# Tuning a minibinder against a Sphingomonas TonB C-terminal domain-containing protein

The target is a TonB C-terminal domain-containing protein from Sphingomonas.

Target sequence: MIALFLALQAAASVVAPPTDWSALPPLRLSTTPDYPALMTQFVHDEVAAGRCAAPPAVAGKVSIKVDMVVLISPSGDTLRIVPKAINCPTVEQFAAGVVQKAARGNLAGAPPASDSWYRTGMTLSW

Starting binder: SAMARLERAARREQRELTRLVMEAKRRNGGEVTAAEYEGFKQRIRDFLAEHAAVMTPQDADELEGAFLLTVFMAFFLLD

Predicted structure:
Amino acid sequence: MIALFLALQAAASVVAPPTDWSALPPLRLSTTPDYPALMTQFVHDEVAAGRCAAPPAVAGKVSIKVDMVVLISPSGDTLRIVPKAINCPTVEQFAAGVVQKAARGNLAGAPPASDSWYRTGMTLSW
Amino acid sequence: SAMARLERAARREQRELTRLVMEAKRRNGGEVTAAEYEGFKQRIRDFLAEHAAVMTPQDADELEGAFLLTVFMAFFLLD
């Protein structure tokens, strides 16, 4: 089944992601993207279908966080995005695509001197 | 083989779903209506029902997720 879905990355990278994400610099964007309300509907539908398990609601709100690491080139291009596995493969891939689009032409500050890993994430609440 | 035919049909359906979402966005100034979204979900269910005899329940569930992901990627990520 996974073979029926196209990869999100424009080019494959052979560089392995770091195993320890806690020391990585955060990915900083020049502008914060708006996320339309229908975006959370996808994640809600995946949870309702049982393809994704959400934690119990806290104060009436359910939240899912997708942590990821992003390989950025000296030209500011995204070479690879790797979401943390949370047993929600569709949500993981969707979140990675959202971040890739948000990062395109939108990095804050100078790009790195060499291909460098950054930490980022996406939280979906409803 | 039956499995190879299913895989080709599913890839064709992904392309068609992408095309239909992009047409809906064109009609609605970049948006997909709630009714259109429900229609895409029904189309996915119809495809799964049509091919149910050659899939396990787990395969059908995974394909459903892949088709929904296709719809949302076309809606949010393609211009």
């Amino acid at each position: 089944m996974i073979a029926l879905f196209l990869a999100l990355q424009a080019a494959a990278s052979v560089v392995a992601p770091p195993t320890d994400w806690s020391a990585l610099p955060p990915l900083r964007l020049s502008t914060t993207p708006d996320y339309p309300a229908l975006m959370t509907q996808f994640v809600h539908d995946e949870v309702a279908a049982g393809r994704c398990a959400a934690p119990p609601a806290v104060a009436g709100k359910v939240s899912i966080k997708v942590d990821m690491v992003v390989l950025i080139s000296p030209s500011g291009d995204t070479l690879r995005i790797v979401p943390k596995a949370i047993n929600c493969p569709t949500v993981e891939q969707f979140a990675a695509g959202v971040v890739q689009k948000a990062a395109r032409g939108n990095l804050a500050g100078a790009p790195p001197a060499s291909d460098s890993w950054y930490r980022t994430g996406m939280t979906l609440s409803w | 083989s039956a499995m190879a035919r299913l895989e080709r049909a599913a890839r064709r359906e992904q392309r068609e779903l992408t095309r239909l979402v992009m047409e809906a966005k064109r009609r609605n100034g970049g948006e997909v209506t709630a009714a259109e979204y429900e229609g895409f979900k029904q189309r996915i269910r119809d495809f799964l029902a049509e091919h149910a005899a050659v899939m396990t329940p787990q395969d059908a569930d995974e394909l459903e997720g892949a088709f929904l992901l296709t719809v949302f990627m076309a809606f949010f990520l393609l211009d």

Every structure and outcome here is computed rather than measured, with each effect judged by comparing predicted interfaces.

## 1. M55E

The M55E mutant is predicted to bind about as well as the starting design, our first template. Binder M55 sits in a loop and makes no lasting contact with the target, and neither does the glutamate. The added charge apparently has little to act on, and the template keeps methionine.

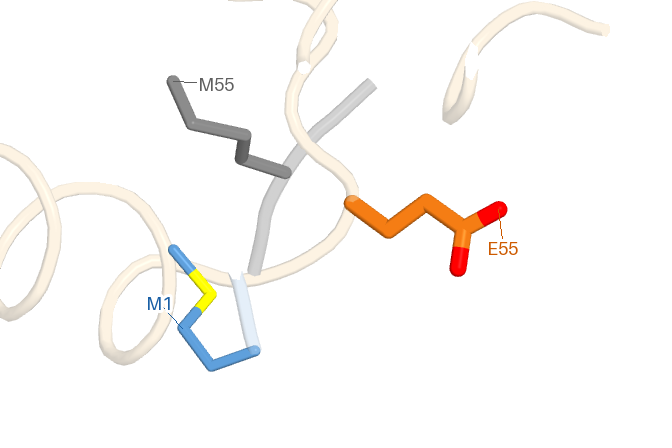
M55E beside target M1, with the old side chain in gray, the new one in orange and the target in blue. In every panel, a dashed line is a polar contact in that particular model; some don't hold up in repeat predictions, and the text doesn't count them.

## 2. F76L/L77T

Grafting F76L/L77T onto the template is expected to loosen its grip on the target. In the binder's third helix, F76 rests against target P36, L38, M39 and F94 and makes a backbone hydrogen bond to K101, while binder L77 covers target G97, V98 and K101.

The smaller L76 keeps target F94 and takes over G97 and V98, but T77 finds no stable partner. Binder D79 also loses its salt bridge to target K101. New contacts from binder L6 to target I2 and from binder Q14 to the backbone of target L6 do not compensate. Poorer coverage of the nonpolar surface is a likely cause, though neither edit can be blamed alone. Both are dropped.

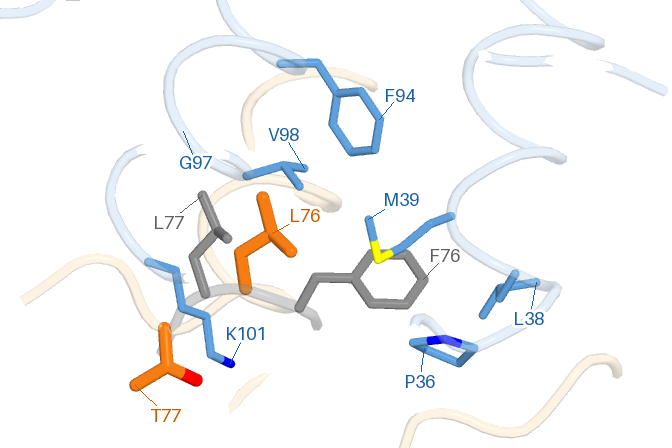
F76L/L77T with target P36, L38, M39, F94, G97, V98 and K101.

## 3. L69K

Following L69K, the binder is predicted to bind more weakly. Binder L69, in the third helix, nestles against target F42, Q93 and F94. Lysine instead lies against T90 and hydrogen-bonds to Q93, giving up both aromatic partners. Those rings probably suit a compact nonpolar side chain better than a long, charged one, so leucine stays.

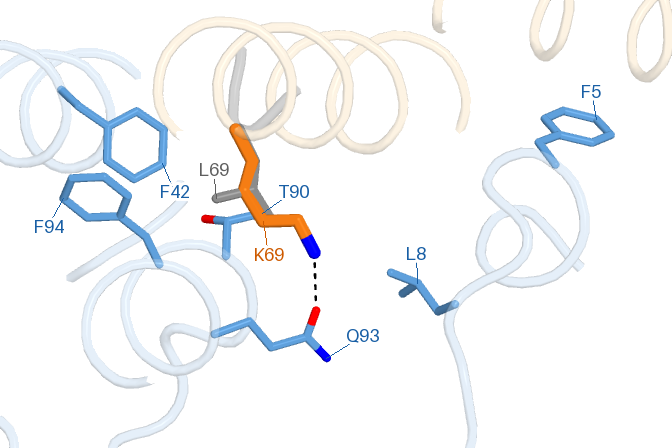
L69K among target F42, T90, Q93 and F94.

## 4. Y37F

One would expect the Y37F mutant to bind more tightly than the template. Binder Y37, in the second helix, touches target Q41 and hydrogen-bonds to D45. Without its hydroxyl, the ring settles against target L38, while binder E64 stops packing against target R51.

Phenylalanine may gain more from joining the nonpolar surface than tyrosine gains from a hydrogen bond, for which water competes. Y37F enters the template.

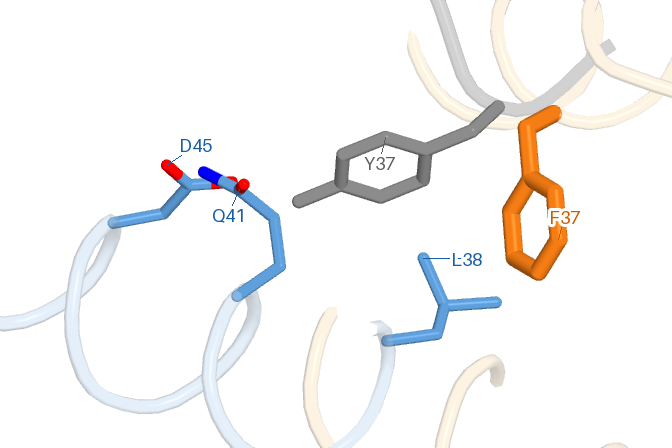
Y37F with target L38, Q41 and D45.

## 5. G65E

If G65E is made, the binder is predicted to bind far worse. Binder G65, in the third helix, only grazes target E46, R51 and T90. The mutant cannot be placed reliably on the target, so it offers no new contacts to interpret.

Glutamate may be too large for the gap, and its charge could repel target E46. A glycine with little contact can still matter by letting a helix approach closely. The edit is dropped.

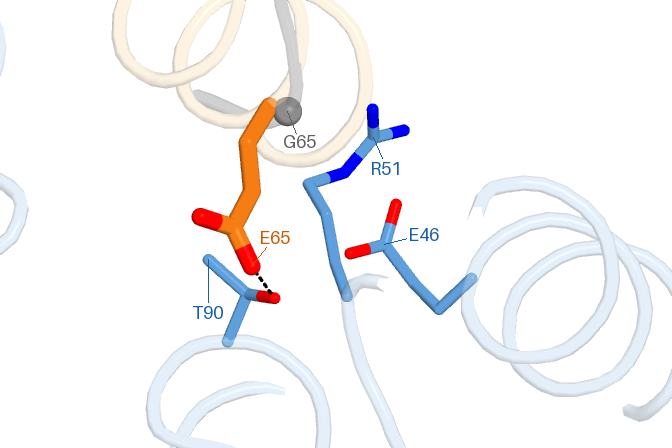
G65E with target E46, R51 and T90.

## 6. L69Y

The L69Y edit is predicted to leave the binder far less able to bind. Leucine fits against target F42, Q93 and F94, whereas the tyrosine mutant has no trustworthy bound arrangement. Lysine and tyrosine are both longer than leucine and end in polar groups, which suggests limited room, a dislike of polarity, or both. The template keeps L69.

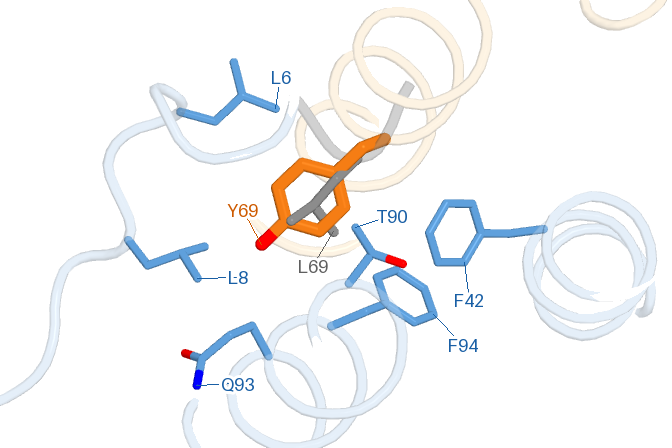
L69Y among target F42, T90, Q93 and F94.

## 7. E7W/D59Y

Grafting E7W/D59Y onto the template leaves its predicted grip about the same. In the binder's first helix, E7 brushes target I2, and W7 brushes target L4. In the third helix, D59 has no consistent partner, and Y59 only just reaches target M1.

Binder Q14 gains contact with target F5, while binder L69 loses target Q93. Large rings probably add little unless they have a surface to lie against. Neither edit is kept.

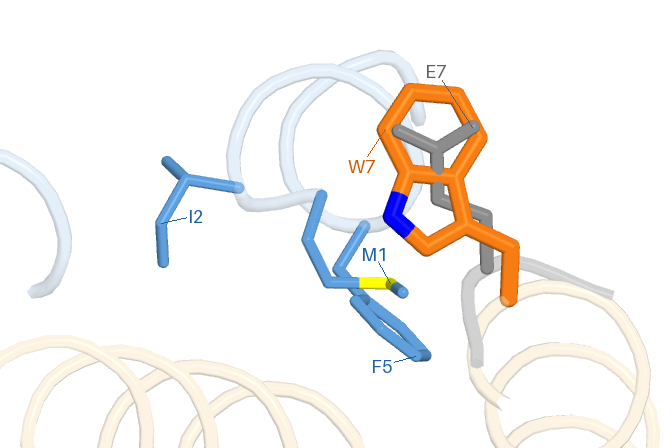
E7W near target M1, I2 and F5.

## 8. F72M

Following F72M, the binder is expected to bind more strongly. Binder F72, in the third helix, contacts target L38 and F42 in the template. Methionine keeps both and also reaches F94. Elsewhere, binder M55 picks up target I2, and binder L69 loses target F42 and Q93.

A flexible nonpolar chain may follow this surface better than a rigid ring, although the accompanying shifts make the cause uncertain. F72M joins Y37F in the template.

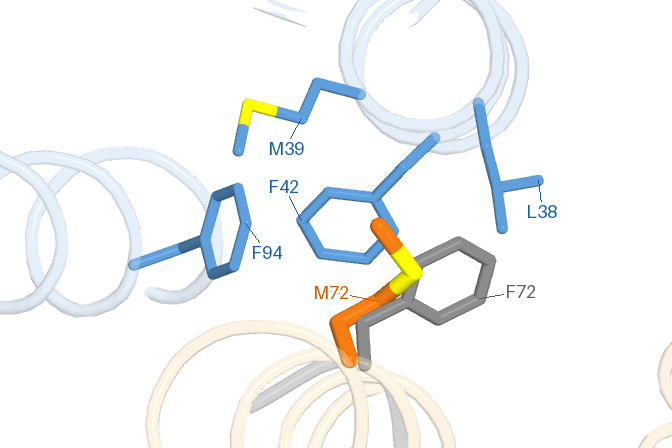
F72M with target L38, M39, F42 and F94.

## 9. R11G

One would expect the R11G mutant to bind about as tightly as the template. Binder R11, in the first helix, skims target F5, and glycine has no regular contact. So light a touch seems to contribute little. R11 stays.

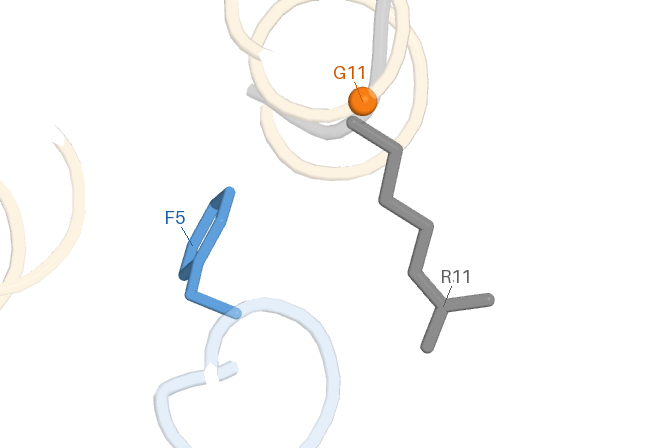
R11G beside target F5.

## 10. F76E

If F76E is made, predicted binding becomes far worse. Glutamate retains binder F76's contacts with target P36 and F94 and the backbone hydrogen bond to K101, but loses L38 and M39. Binder M55 also parts from target I2.

The edit probably pays twice, by uncovering nonpolar surface and by placing a charge against it. Together with F76L/L77T, this points to a preference for a large hydrophobic side chain here. F76 is retained.

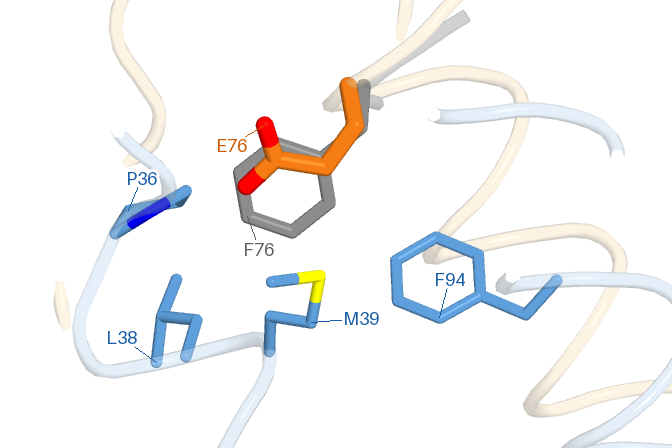
F76E with target P36, L38, M39 and F94.

## 11. D61S/F75I

The D61S/F75I mutant is predicted to be better able to bind the target. Both edits lie in the third helix. Binder D61 meets target R51 through packing, a salt bridge and a backbone hydrogen bond. Serine keeps the backbone bond and trades the rest for another hydrogen bond to R51. Binder I75 leans on target L38, just as F75 does.

Serine is a reasonable partner for arginine, and isoleucine for leucine, but the contacts do not explain the gain, and neither edit is tested alone. Both enter the template.

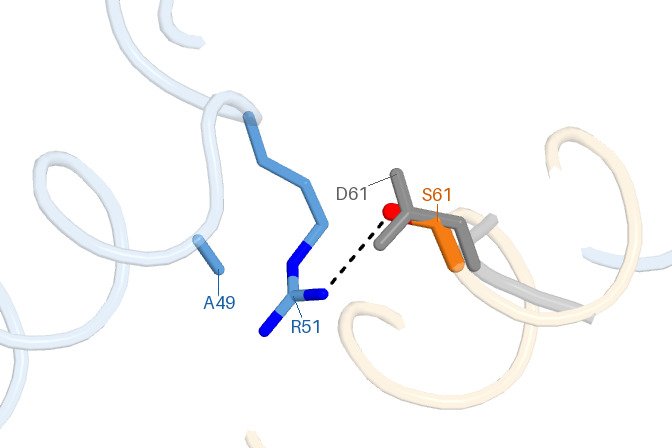
D61S with target A49 and R51.

## 12. L6R

Grafting L6R onto the template leaves its modelled grip essentially unchanged. Binder L6, in the first helix, rests on target I2. Arginine gives up that contact, and the binder shifts on the target. The contact may be dispensable, or the shift may offset its loss. The edit is not carried forward.

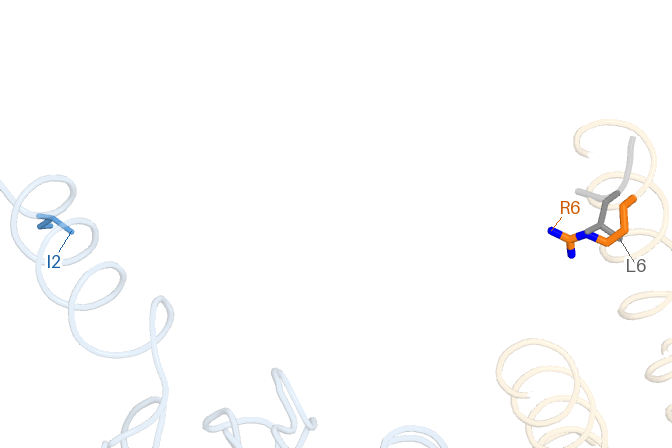
Binder edit L6R beside target I2.

## 13. K41T

Following K41T, the binder is predicted to bind about as strongly as before. Binder K41, in the second helix, forms a salt bridge with target D45, whereas the shorter threonine has no stable partner. Binder I75 also loses target L38. Salt bridges can be worth little overall because water solvates the separate charges well, which may apply here. The template keeps K41.

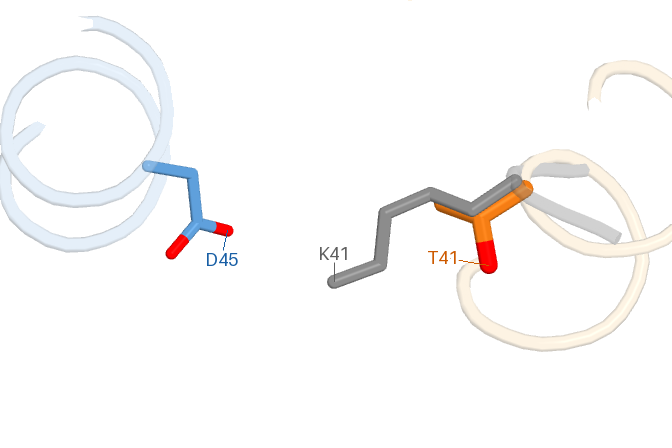
K41T beside target D45.

## 14. M73Q

One would expect the M73Q mutant to hold the target about as tightly as the template does. Binder M73, in the third helix, makes only glancing contact with target F94, as does glutamine. A polar group is probably tolerated because so little of this side chain meets the target. M73 stays.

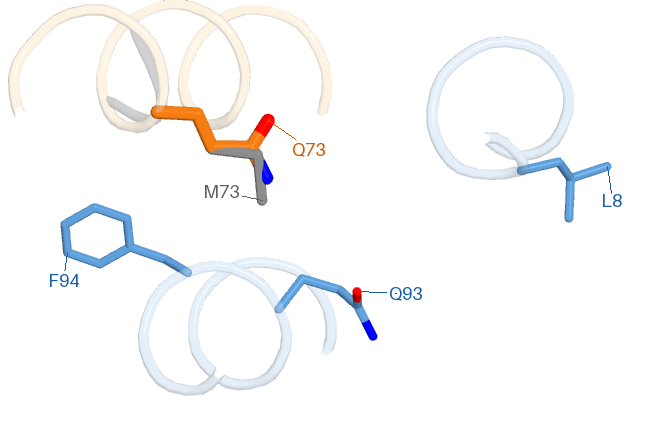
M73Q with target L8, Q93 and F94.

## 15. M3A

If M3A is made, the binder is expected to bind about equally well. Binder M3, early in the first helix, lies against target I2, and alanine loses that contact. As with L6R, a single contact with I2 appears expendable. The template is unchanged.

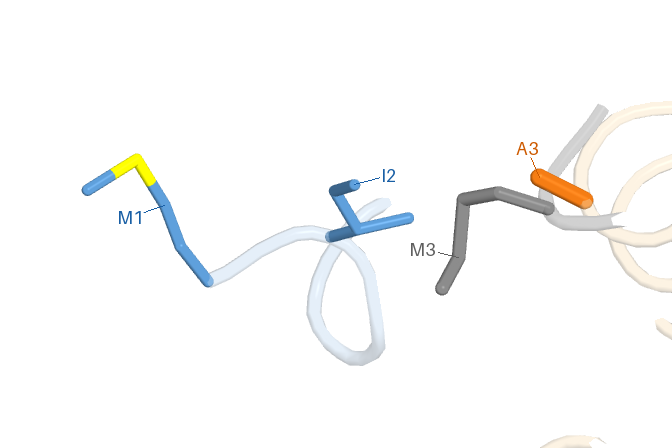
M3A near target M1 and I2.

## 16. M73F

The M73F edit is predicted to leave the binder about as able to bind as before. Where binder M73 merely grazes target F94, phenylalanine presses against L8, Q93 and F94. The contacts do not explain why this extra packing brings no gain. With glutamine also tolerated, the position seems permissive, and methionine is kept.

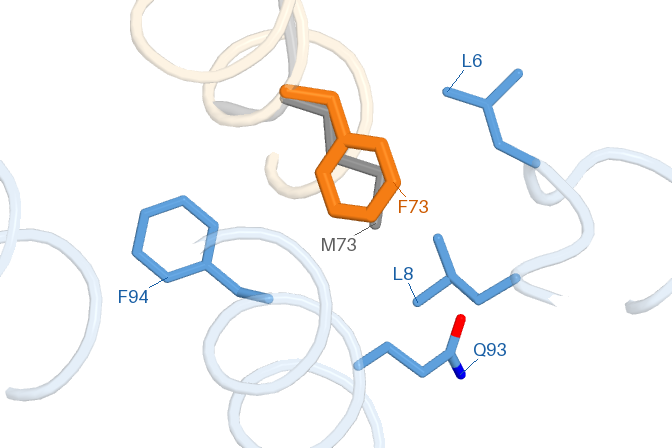
M73F with target L6, L8, Q93 and F94.

## 17. R11Y

Grafting R11Y onto the template makes little difference to its computed grip. In this template binder R11 lies against target F5, while tyrosine forms no persistent contact. The result agrees with R11G in suggesting that binding depends little on this side chain. The edit is not kept.

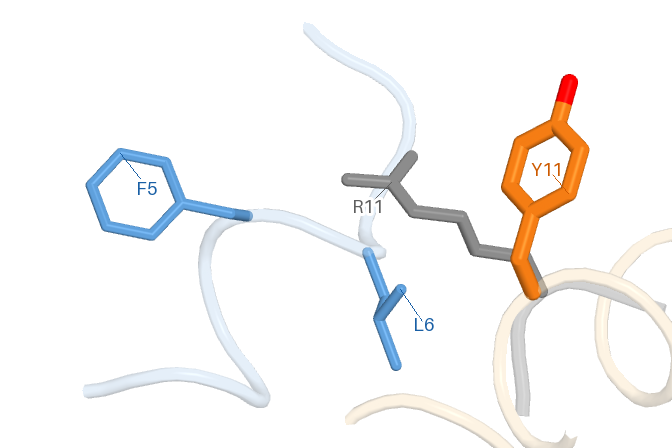
R11Y near target F5 and L6.

## What the target wants from a binder

The best design carries Y37F/D61S/F72M/F75I. It is predicted to bind far better than the starting design, and its interface is modelled with confidence.

Final binder: SAMARLERAARREQRELTRLVMEAKRRNGGEVTAAEFEGFKQRIRDFLAEHAAVMTPQDASELEGAFLLTVMMAIFLLD

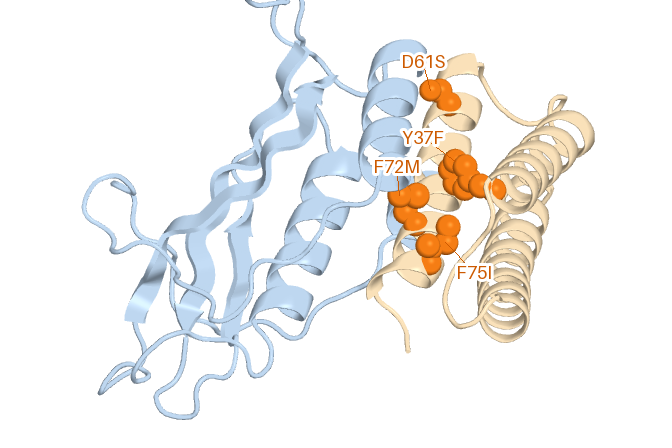
The final complex, with the target in pale blue, the binder in pale orange and the side chains that differ from the start as orange spheres.

The predictions favor a hydrophobic face on the binder's third helix, fitted to target L38, M39, F42 and F94. That means compact leucine at binder position 69, flexible methionine at 72 and a large nonpolar ring at 76, with L77 extending the face toward target V98 and K101. In the second helix, phenylalanine is preferred to tyrosine at 37. S61, which hydrogen-bonds to target R51, and I75, on target L38, are favored as a pair.

The edits tried at binder positions 3, 6, 7, 11, 41, 55, 59 and 73 change predicted binding little. The predictions argue against a charge at 69 or 76, a bulky polar ring at 69, shrinking 76 and 77 together, and replacing the glycine at 65 with a larger, acidic residue.